A minibinder for cyclic pyranopterin monophosphate synthase

The target is cyclic pyranopterin monophosphate synthase from Bordetella pertussis, an enzyme of molybdenum cofactor biosynthesis. The site is a largely helical surface where aliphatic side chains lie among charged ones.

Target sequence: MSTTPTLSHLDESGQIRMVDVGHKTDTDRVAIARGSVRMNATAYGLLTQPGQGKGEVLNTARVAAVLAAKRCAELIPLCHSLPLAFVGIDFELDEAAHSVHIRATCRTQYKTGVEMEAMTACSVAALTIYDMCKAADKGIVIEQIRLQYKAGGKSGEWRND

Starting binder, 92 residues: GEIDEEAISEEVAEALREDVENGEPAPSEEAQEEVLDILRRYYPDAAPDSVLEKIREILGDPDAFQALLEAVQSGEVNWGSFFRPFPEKYNQ

Predicted starting complex, target first:
């Protein structure tokens, strides 16, 4: 007999509430989120221009993502506030697709995982790249924001292949 | 423009020199305020308090500051270009 997954943050009567973690112990938690920002050739060329666009855009996005990960509980109402031990943002430039691929890594030692912090960091990095490049391409697409990897807690390791 | 960015970069680097050399995770409150004063001098009409407070948040957060410092030290960006209050250069 299979078990049916239920929505988190709902009680038996279907009302919203935060997940109770008061009985849990702190464990090492890591999560990796990925996403992409696809643009036209003009915006991509400006983004990758040596000496200015590349450094300015990507480093602004990195800083914005770090701050956003730390403010995840302010943005996502039912997430616990947690101390982040690490936030890392990496970019891969894809000339063939005129895309920036984003990887956001978060780690903590806490009672809950850091999936939402990683997803939030990735999303805000993408929004920052959009904002800084939108004058050159109004059709920029943010795509495939997803959890790639998580580890820690009772469920152990999970990976999106 | 570019002349202001170069001068700002030199002044900001000097304001942060001691904390960076000592390996501090984030600059002292005094150094943070000095950076904001530099930006007020160069952008008296273009750096409203809301922008300056965002810059203070970056400077005062150890993870954000270290990420930016590494980028500056690698040559990917300089302090002047990063802190320029008019990020809409593609709209001009």
């Amino acid at each position: 007999m299979s078990t049916t997954p239920t929505l988190s943050h709902l009680d038996e009567s279907g009302q919203i509430r935060m997940v109770d973690v008061g009985h849990k112990t702190d464990t090492d938690r890591v999560a990796i989120a990925r996403g992409s920002v696809r643009m036209n050739a003009t915006a991509y060329g400006l983004l990758t221009q040596p000496g200015q666009g590349k450094g300015e855009v990507l480093n602004t996005a990195r800083v914005a993502a770090v701050l956003a990960a730390k403010r995840c509980a302010e943005l996502i109402p039912l997430c616990h506030s947690l101390p982040l031990a690490f936030v890392g943002i990496d970019f891969e430039l894809d000339e063939a697709a005129h895309s920036v691929h984003i990887r956001a890594t978060c780690r903590t030692q806490y009672k809950t995982g850091v999936e939402m912090e990683a997803m939030t960091a990735c999303s805000v990095a993408a929004l920052t790249i959009y904002d800084m490049c939108k004058a050159a391409d109004k059709g920029i697409v943010i795509e495939q924001i997803r959890l790639q990897y998580k580890a820690g807690g009772k469920s152990g390791e999970w990976r999106n292949d | 423009g570019e002349i202001d960015e170069e001068a700002i970069s030199e002044e900001v680097a000097e304001a942060l020199r001691e904390d960076v050399e000592n390996g501090e995770p984030a600059p002292s409150e005094e150094a943070q305020e000095e950076v904001l004063d530099i930006l007020r001098r160069y952008y008296p009409d273009a750096a409203p308090d809301s922008v300056l407070e965002k810059i203070r948040e970056i400077l005062g957060d150890p993870d954000a500051f270290q990420a930016l410092l590494e980028a500056v030290q690698s040559g990917e960006v300089n302090w002047g270009s990063f802190f320029r209050p008019f990020p809409e250069k593609y709209n001009q």

At the outset, binder Ile58, Ala64 and Phe82 cover target Val63, Leu67 and Thr60. Acidic binder residues pair with target Lys70 and Arg71, and basic ones with target Glu56. All structures and outcomes here are computed predictions, untested by experiment. Each trial changes the parent, the best binder so far.

Trial 1. Serine in place of Leu68, leucine in place of Ala71 and valine in place of Asn91 greatly weaken predicted binding. In the parent's fourth helix, Leu68 grazes target Val63 and Ala71 rests on target Asn59; Asn91 has no lasting contact. The variant cannot be placed reliably, so its contacts are unknown.

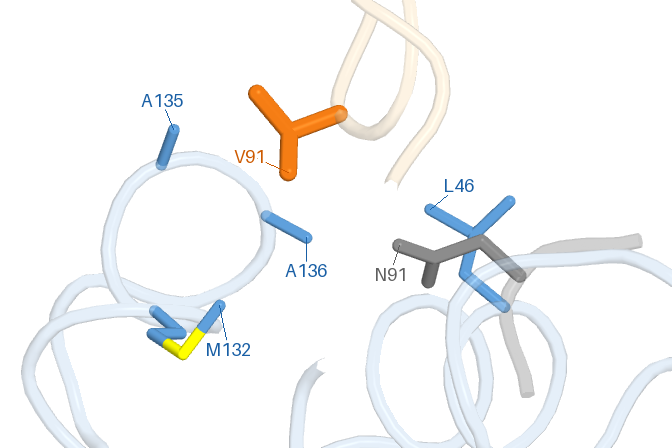
Valine in place of Asn91 near target Leu46, Met132 and Ala135, with the parent overlaid on the new pose (old side chain gray, new orange, target blue). In every panel, a dashed line is a polar contact in that particular model; some don't hold up in repeat predictions, and the text doesn't count them.

Trial 2. Aspartate in place of Gln66, lysine in place of Arg84 and arginine in place of Lys89 lose heavily in modelled binding. Arg84 and Lys89, in the parent's fifth helix, both form salt bridges with target Glu56. Their charges survive, yet no dependable pose emerges, suggesting that side-chain shape or the added acid matters.

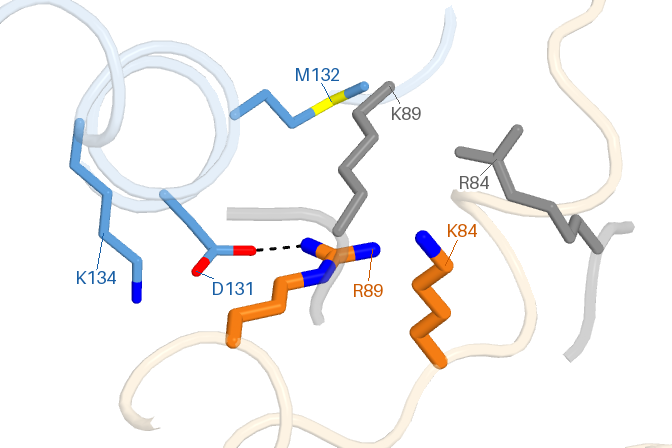
Arginine at 89 and lysine at 84, parent overlaid, with target Asp131, Met132 and Lys134.

Trial 3. Valine in place of Ala67 and phenylalanine in place of Trp79 strengthen the computed interface. Alanine, in the fourth helix, only brushes target Arg62, whereas valine lies against both Arg62 and Val63. Binder Glu76 gains a salt bridge to that arginine, although binder Asp63 loses its packing on target Lys70. Position 79 has no steady contact either way, so valine's extra methyl groups are the likelier cause. This design becomes the parent.

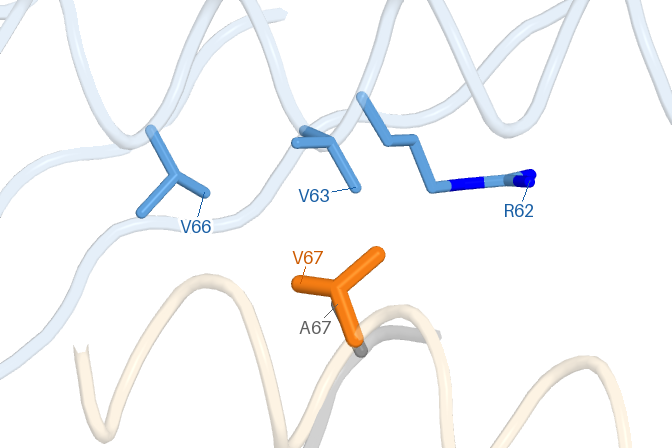
Valine in place of Ala67, beside target Arg62, Val63 and Val66.

Trial 4. Histidine in place of Val77 and lysine in place of Arg84 are expected to lower affinity sharply. Val77, in a binder loop, fits against target Gly55 and Glu56, while Arg84 has no steady partner in this parent. The variant's position is uncertain; a ring may fit poorly so near the target backbone.

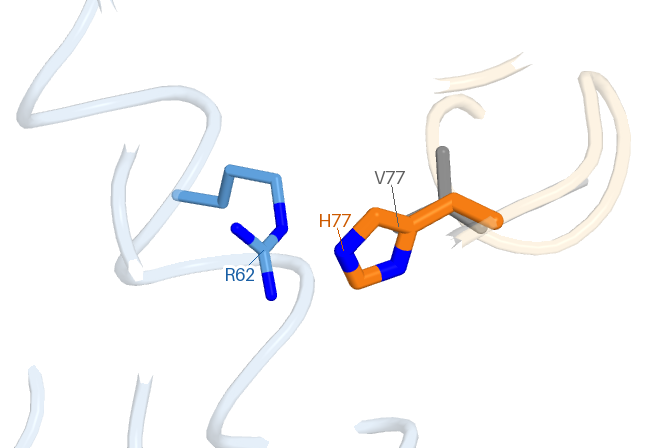
Histidine in place of Val77, parent overlaid, with target Arg62.

Trial 5. Alanine in place of both Pro25 and Val67 weakens predicted binding. Loop position 25 does not engage the target. The shortened side chain at 67 gives up target Arg62 and Val63 and merely skims Val66, supporting the inference that valine fills useful space.

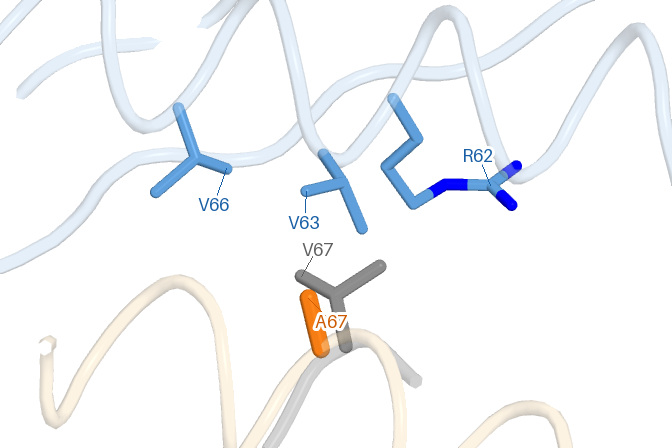
Alanine in place of Val67, beside target Arg62, Val63 and Val66.

Trial 6. Methionine in place of Asp61, isoleucine in place of Ala71 and lysine in place of Ser81 fare far worse in modelled binding, with no reliable pose. The parent's loop residue Asp61 lies on target Leu67 and pairs with Lys70, a salt bridge that methionine cannot make. Isoleucine may also crowd target Asn59.

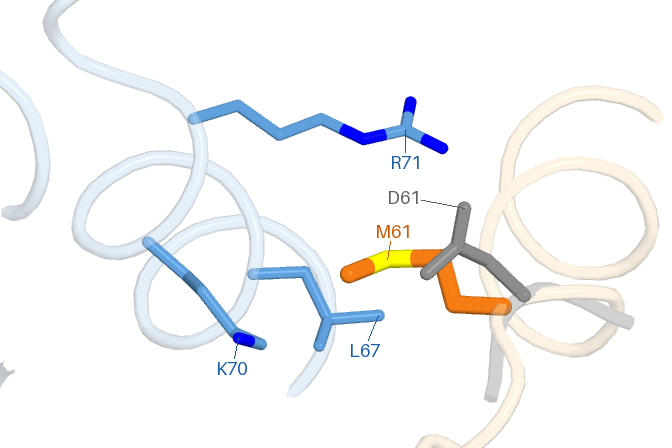
Methionine in place of Asp61, parent overlaid, with target Leu67, Lys70 and Arg71.

Trial 7. Methionine in place of Asp61 and glutamine in place of Ala71 severely weaken the computed interface. Placement is again uncertain, this time with Ser81 intact. The missing charge opposite target Lys70, the added bulk opposite target Asn59, or both could be responsible.

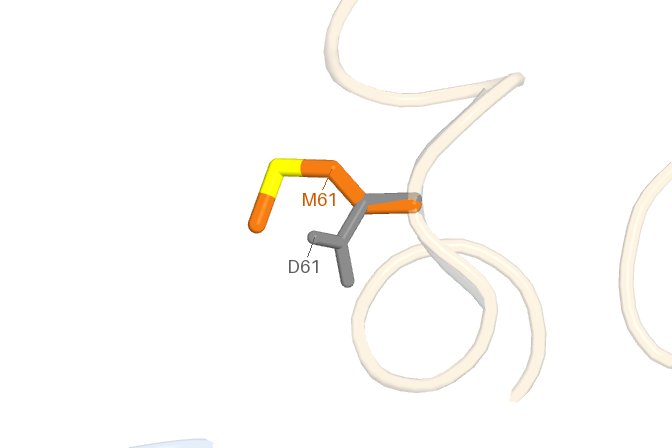
Methionine in place of Asp61, parent overlaid, with no target residue near enough to draw.

Trial 8. Phenylalanine in place of Glu57, asparagine in place of Ala64 and serine in place of Ala71 are expected to lower affinity greatly. In the parent, these residues respectively pair with target Arg71, cover Leu67 and touch Asn59. No trustworthy pose results, plausibly because a salt bridge is removed and a polar amide suits leucine poorly.

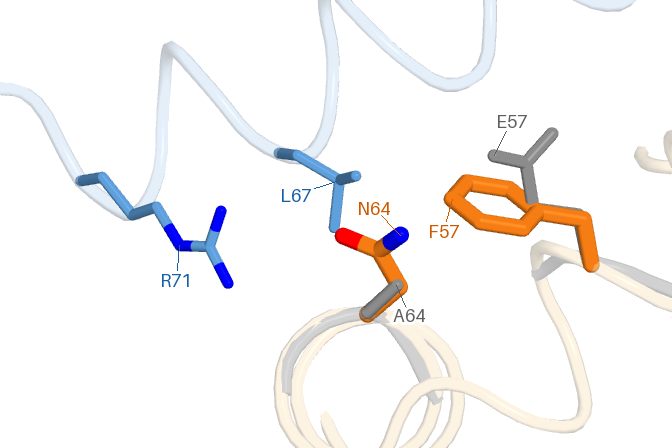
Asparagine at 64 and phenylalanine at 57, parent overlaid, with target Leu67 and Arg71.

Trial 9. Threonine in place of Glu76, tyrosine in place of Val77 and asparagine in place of Arg84 greatly weaken predicted binding, leaving the pose unresolved. The parent's loop residue Glu76 hydrogen-bonds to target Asn59 and pairs with Arg62. Threonine lacks its charge, and tyrosine may be too large to sit over target Gly55.

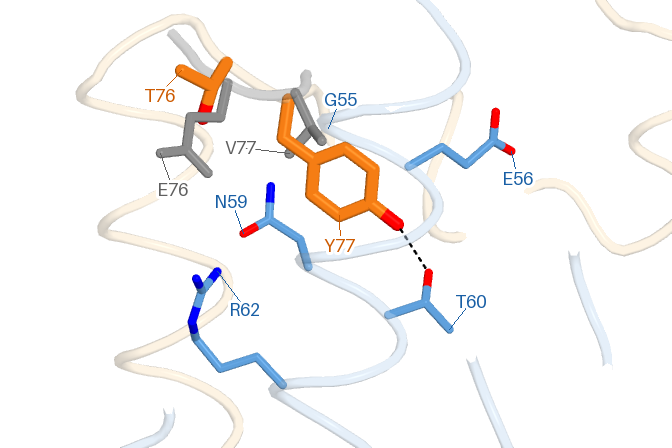
Tyrosine at 77 and threonine at 76, with target Gly55, Glu56, Asn59 and Arg62.

Trial 10. Arginine in place of Tyr42 and alanine in place of Val67 lose ground in modelled binding. Position 42, in the second helix, has no steady contact. Ala67 still meets target Arg62 but no longer Val63, and binder Glu76 loses its salt bridge. The result again argues for valine.

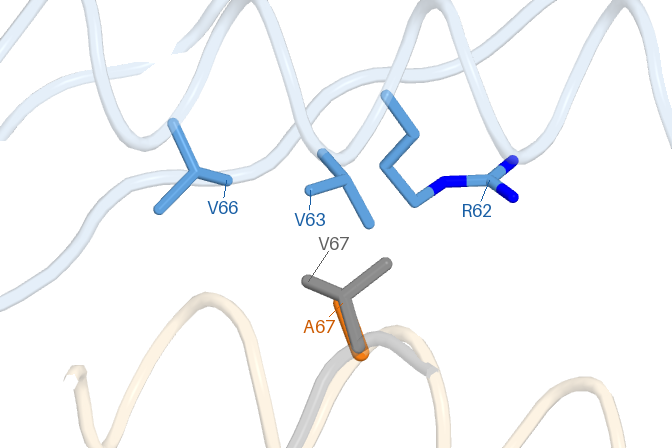
Alanine in place of Val67, with target Arg62, Val63 and Val66.

Trial 11. Threonine in place of Glu76 and aspartate in place of Arg84 severely weaken the computed interface. Threonine keeps the hydrogen bond to target Asn59 but forfeits the salt bridge to Arg62, and binder Phe82 leaves target Asn59. Position 84 has no lasting contact before or after, though its reversed charge could be unfavorable toward target Glu56.

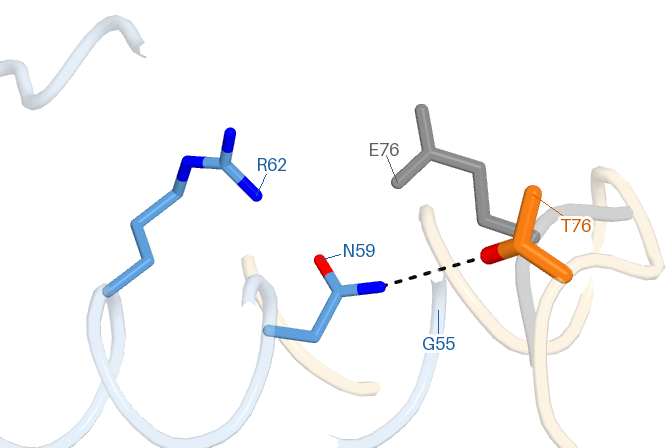
Threonine in place of Glu76, beside target Gly55, Asn59 and Arg62.

Trial 12. Tyrosine in place of both Asp61 and Lys89, with aspartate in place of Arg84, is expected to lower affinity steeply. In this parent, Asp61 pairs with target Lys70, and Lys89 with target Asp131. Neutral tyrosine can sustain neither salt bridge, which may explain why no convincing pose appears.

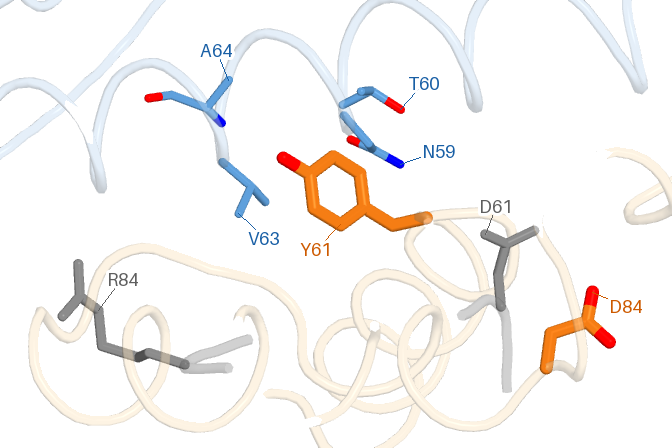
Tyrosine at 61 and aspartate at 84, parent overlaid, with target Asn59, Thr60 and Val63.

Trial 13. Valine in place of Ala15, glutamate in place of Gln73 and arginine in place of Lys89 improve predicted binding. Only position 89 contacts the target. Where lysine pairs with target Asp131, arginine lies against target Glu56 and Met132, forms a salt bridge with Glu56 and hydrogen-bonds to Thr60. Its broad guanidinium group plausibly helps by serving several partners, though trial 2 shows that it does not ensure a gain in other company. All three changes are carried forward.

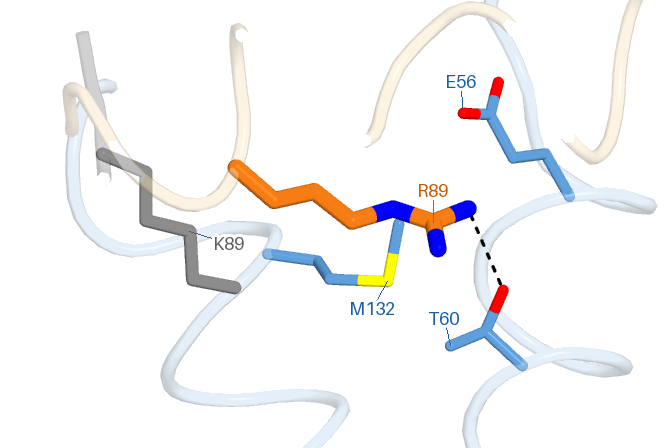
Arginine in place of Lys89, parent overlaid, with target Glu56, Thr60 and Met132.

Trial 14. Tyrosine in place of Ser9 and glycine in place of Ser81 fare worse in modelled binding. Position 9 makes no steady contact, and either residue at 81 only grazes target Glu56. Glycine may loosen the fifth helix, since neighboring Phe82 loses its contact with target Asn59.

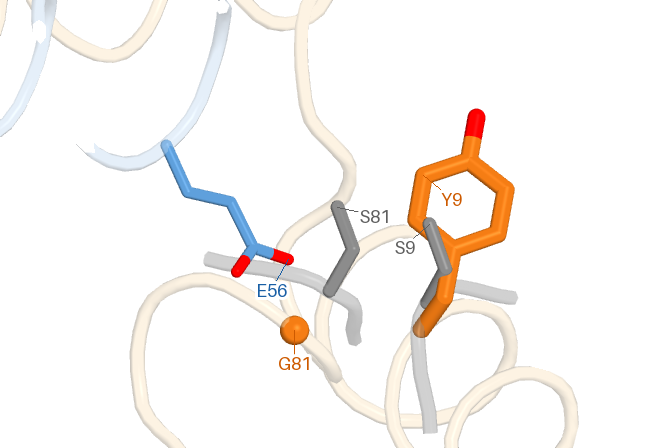
Glycine at 81 and tyrosine at 9, with target Glu56.

Trial 15. Tryptophan in place of Glu57 and tyrosine in place of Val67 greatly weaken the computed interface. Glu57, in the third helix, lies against target Leu67 and pairs with Arg71; tryptophan scarcely reaches either. Tyrosine keeps target Arg62, trades Val63 for Val66 and Val87, and hydrogen-bonds to the Val87 backbone. These new contacts apparently do not repay the losses.

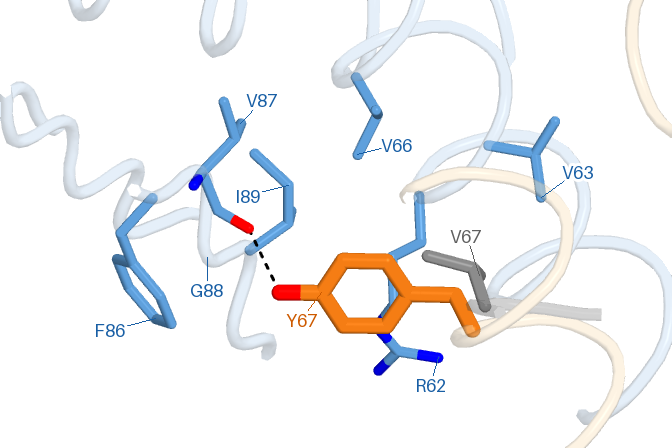
Tyrosine in place of Val67, with target Arg62, Val63, Val66 and Val87.

Trial 16. Glycine in place of Val77 and histidine in place of Phe82 are expected to lower affinity sharply. Glycine loses touch with target Gly55, and histidine meets target Glu56 instead of Asn59 and Thr60. Both changes withdraw nonpolar surface from the target helix, a likely reason for the decline.

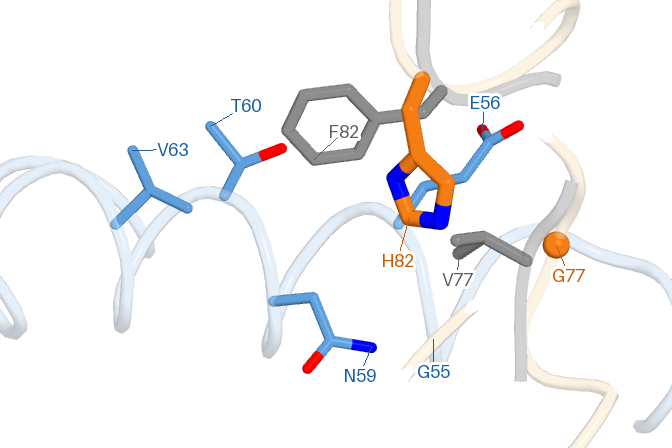
Histidine at 82 and glycine at 77, with target Gly55, Glu56, Asn59 and Thr60.

Trial 17. Glycine in place of Ala46 and asparagine in place of Gln66 improve predicted binding. Neither position, one in a loop and one in the fourth helix, steadily touches the target. Binder Arg89 gains a salt bridge to target Asp131 but approaches the like charge of Lys134, and binder Glu57 loses its packing on target Arg71. The contacts do not clearly explain the gain. Both changes are kept.

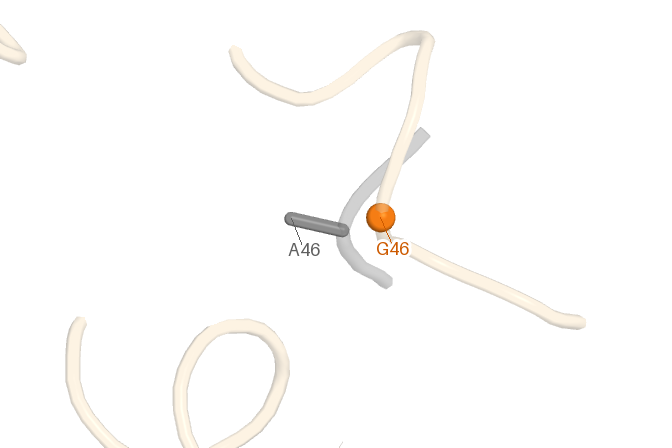
Glycine in place of Ala46, with no target residue near enough to draw.

The design from trial 17 is the best overall and is predicted to bind far better than the starting binder. It carries Val67 and Phe79 from trial 3, Val15, Glu73 and Arg89 from trial 13, and its own Gly46 and Asn66.

Final sequence: GEIDEEAISEEVAEVLREDVENGEPAPSEEAQEEVLDILRRYYPDGAPDSVLEKIREILGDPDAFNVLLEAVESGEVNFGSFFRPFPERYNQ

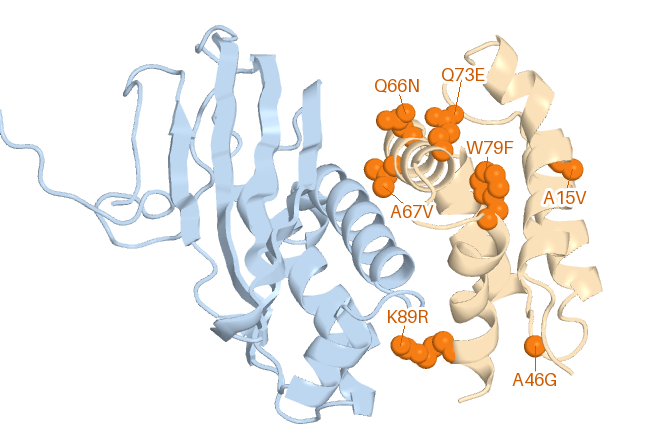
The final complex, target pale blue and binder pale orange, with side chains that differ from the start as orange spheres.

The predictions favor a nonpolar center of binder Ile58, Ala64, Val67 and Phe82 over target Thr60, Val63 and Leu67. Position 67 has the best evidence, with valine preferred to alanine and apparently to tyrosine. Compact Ala71 and Val77 suit the close approach to target Asn59 and Gly55. Around this center, the favored side chains are complementary in charge or hydrogen bonding: binder Asp61 and Asp63 for target Lys70, Glu76 for target Asn59 and at times Arg62, Ser81 for target Glu56, and Arg89 for target Glu56 or Asp131.

The predictions disfavor removing the binder's acids at 57, 61 or 76, replacing Ala71 or Val77, and making 64 or 82 polar. Every design that replaces Arg84 also fares much worse, although that residue lacks a steady contact in later parents. Because all changes come in groups, each preference remains an inference.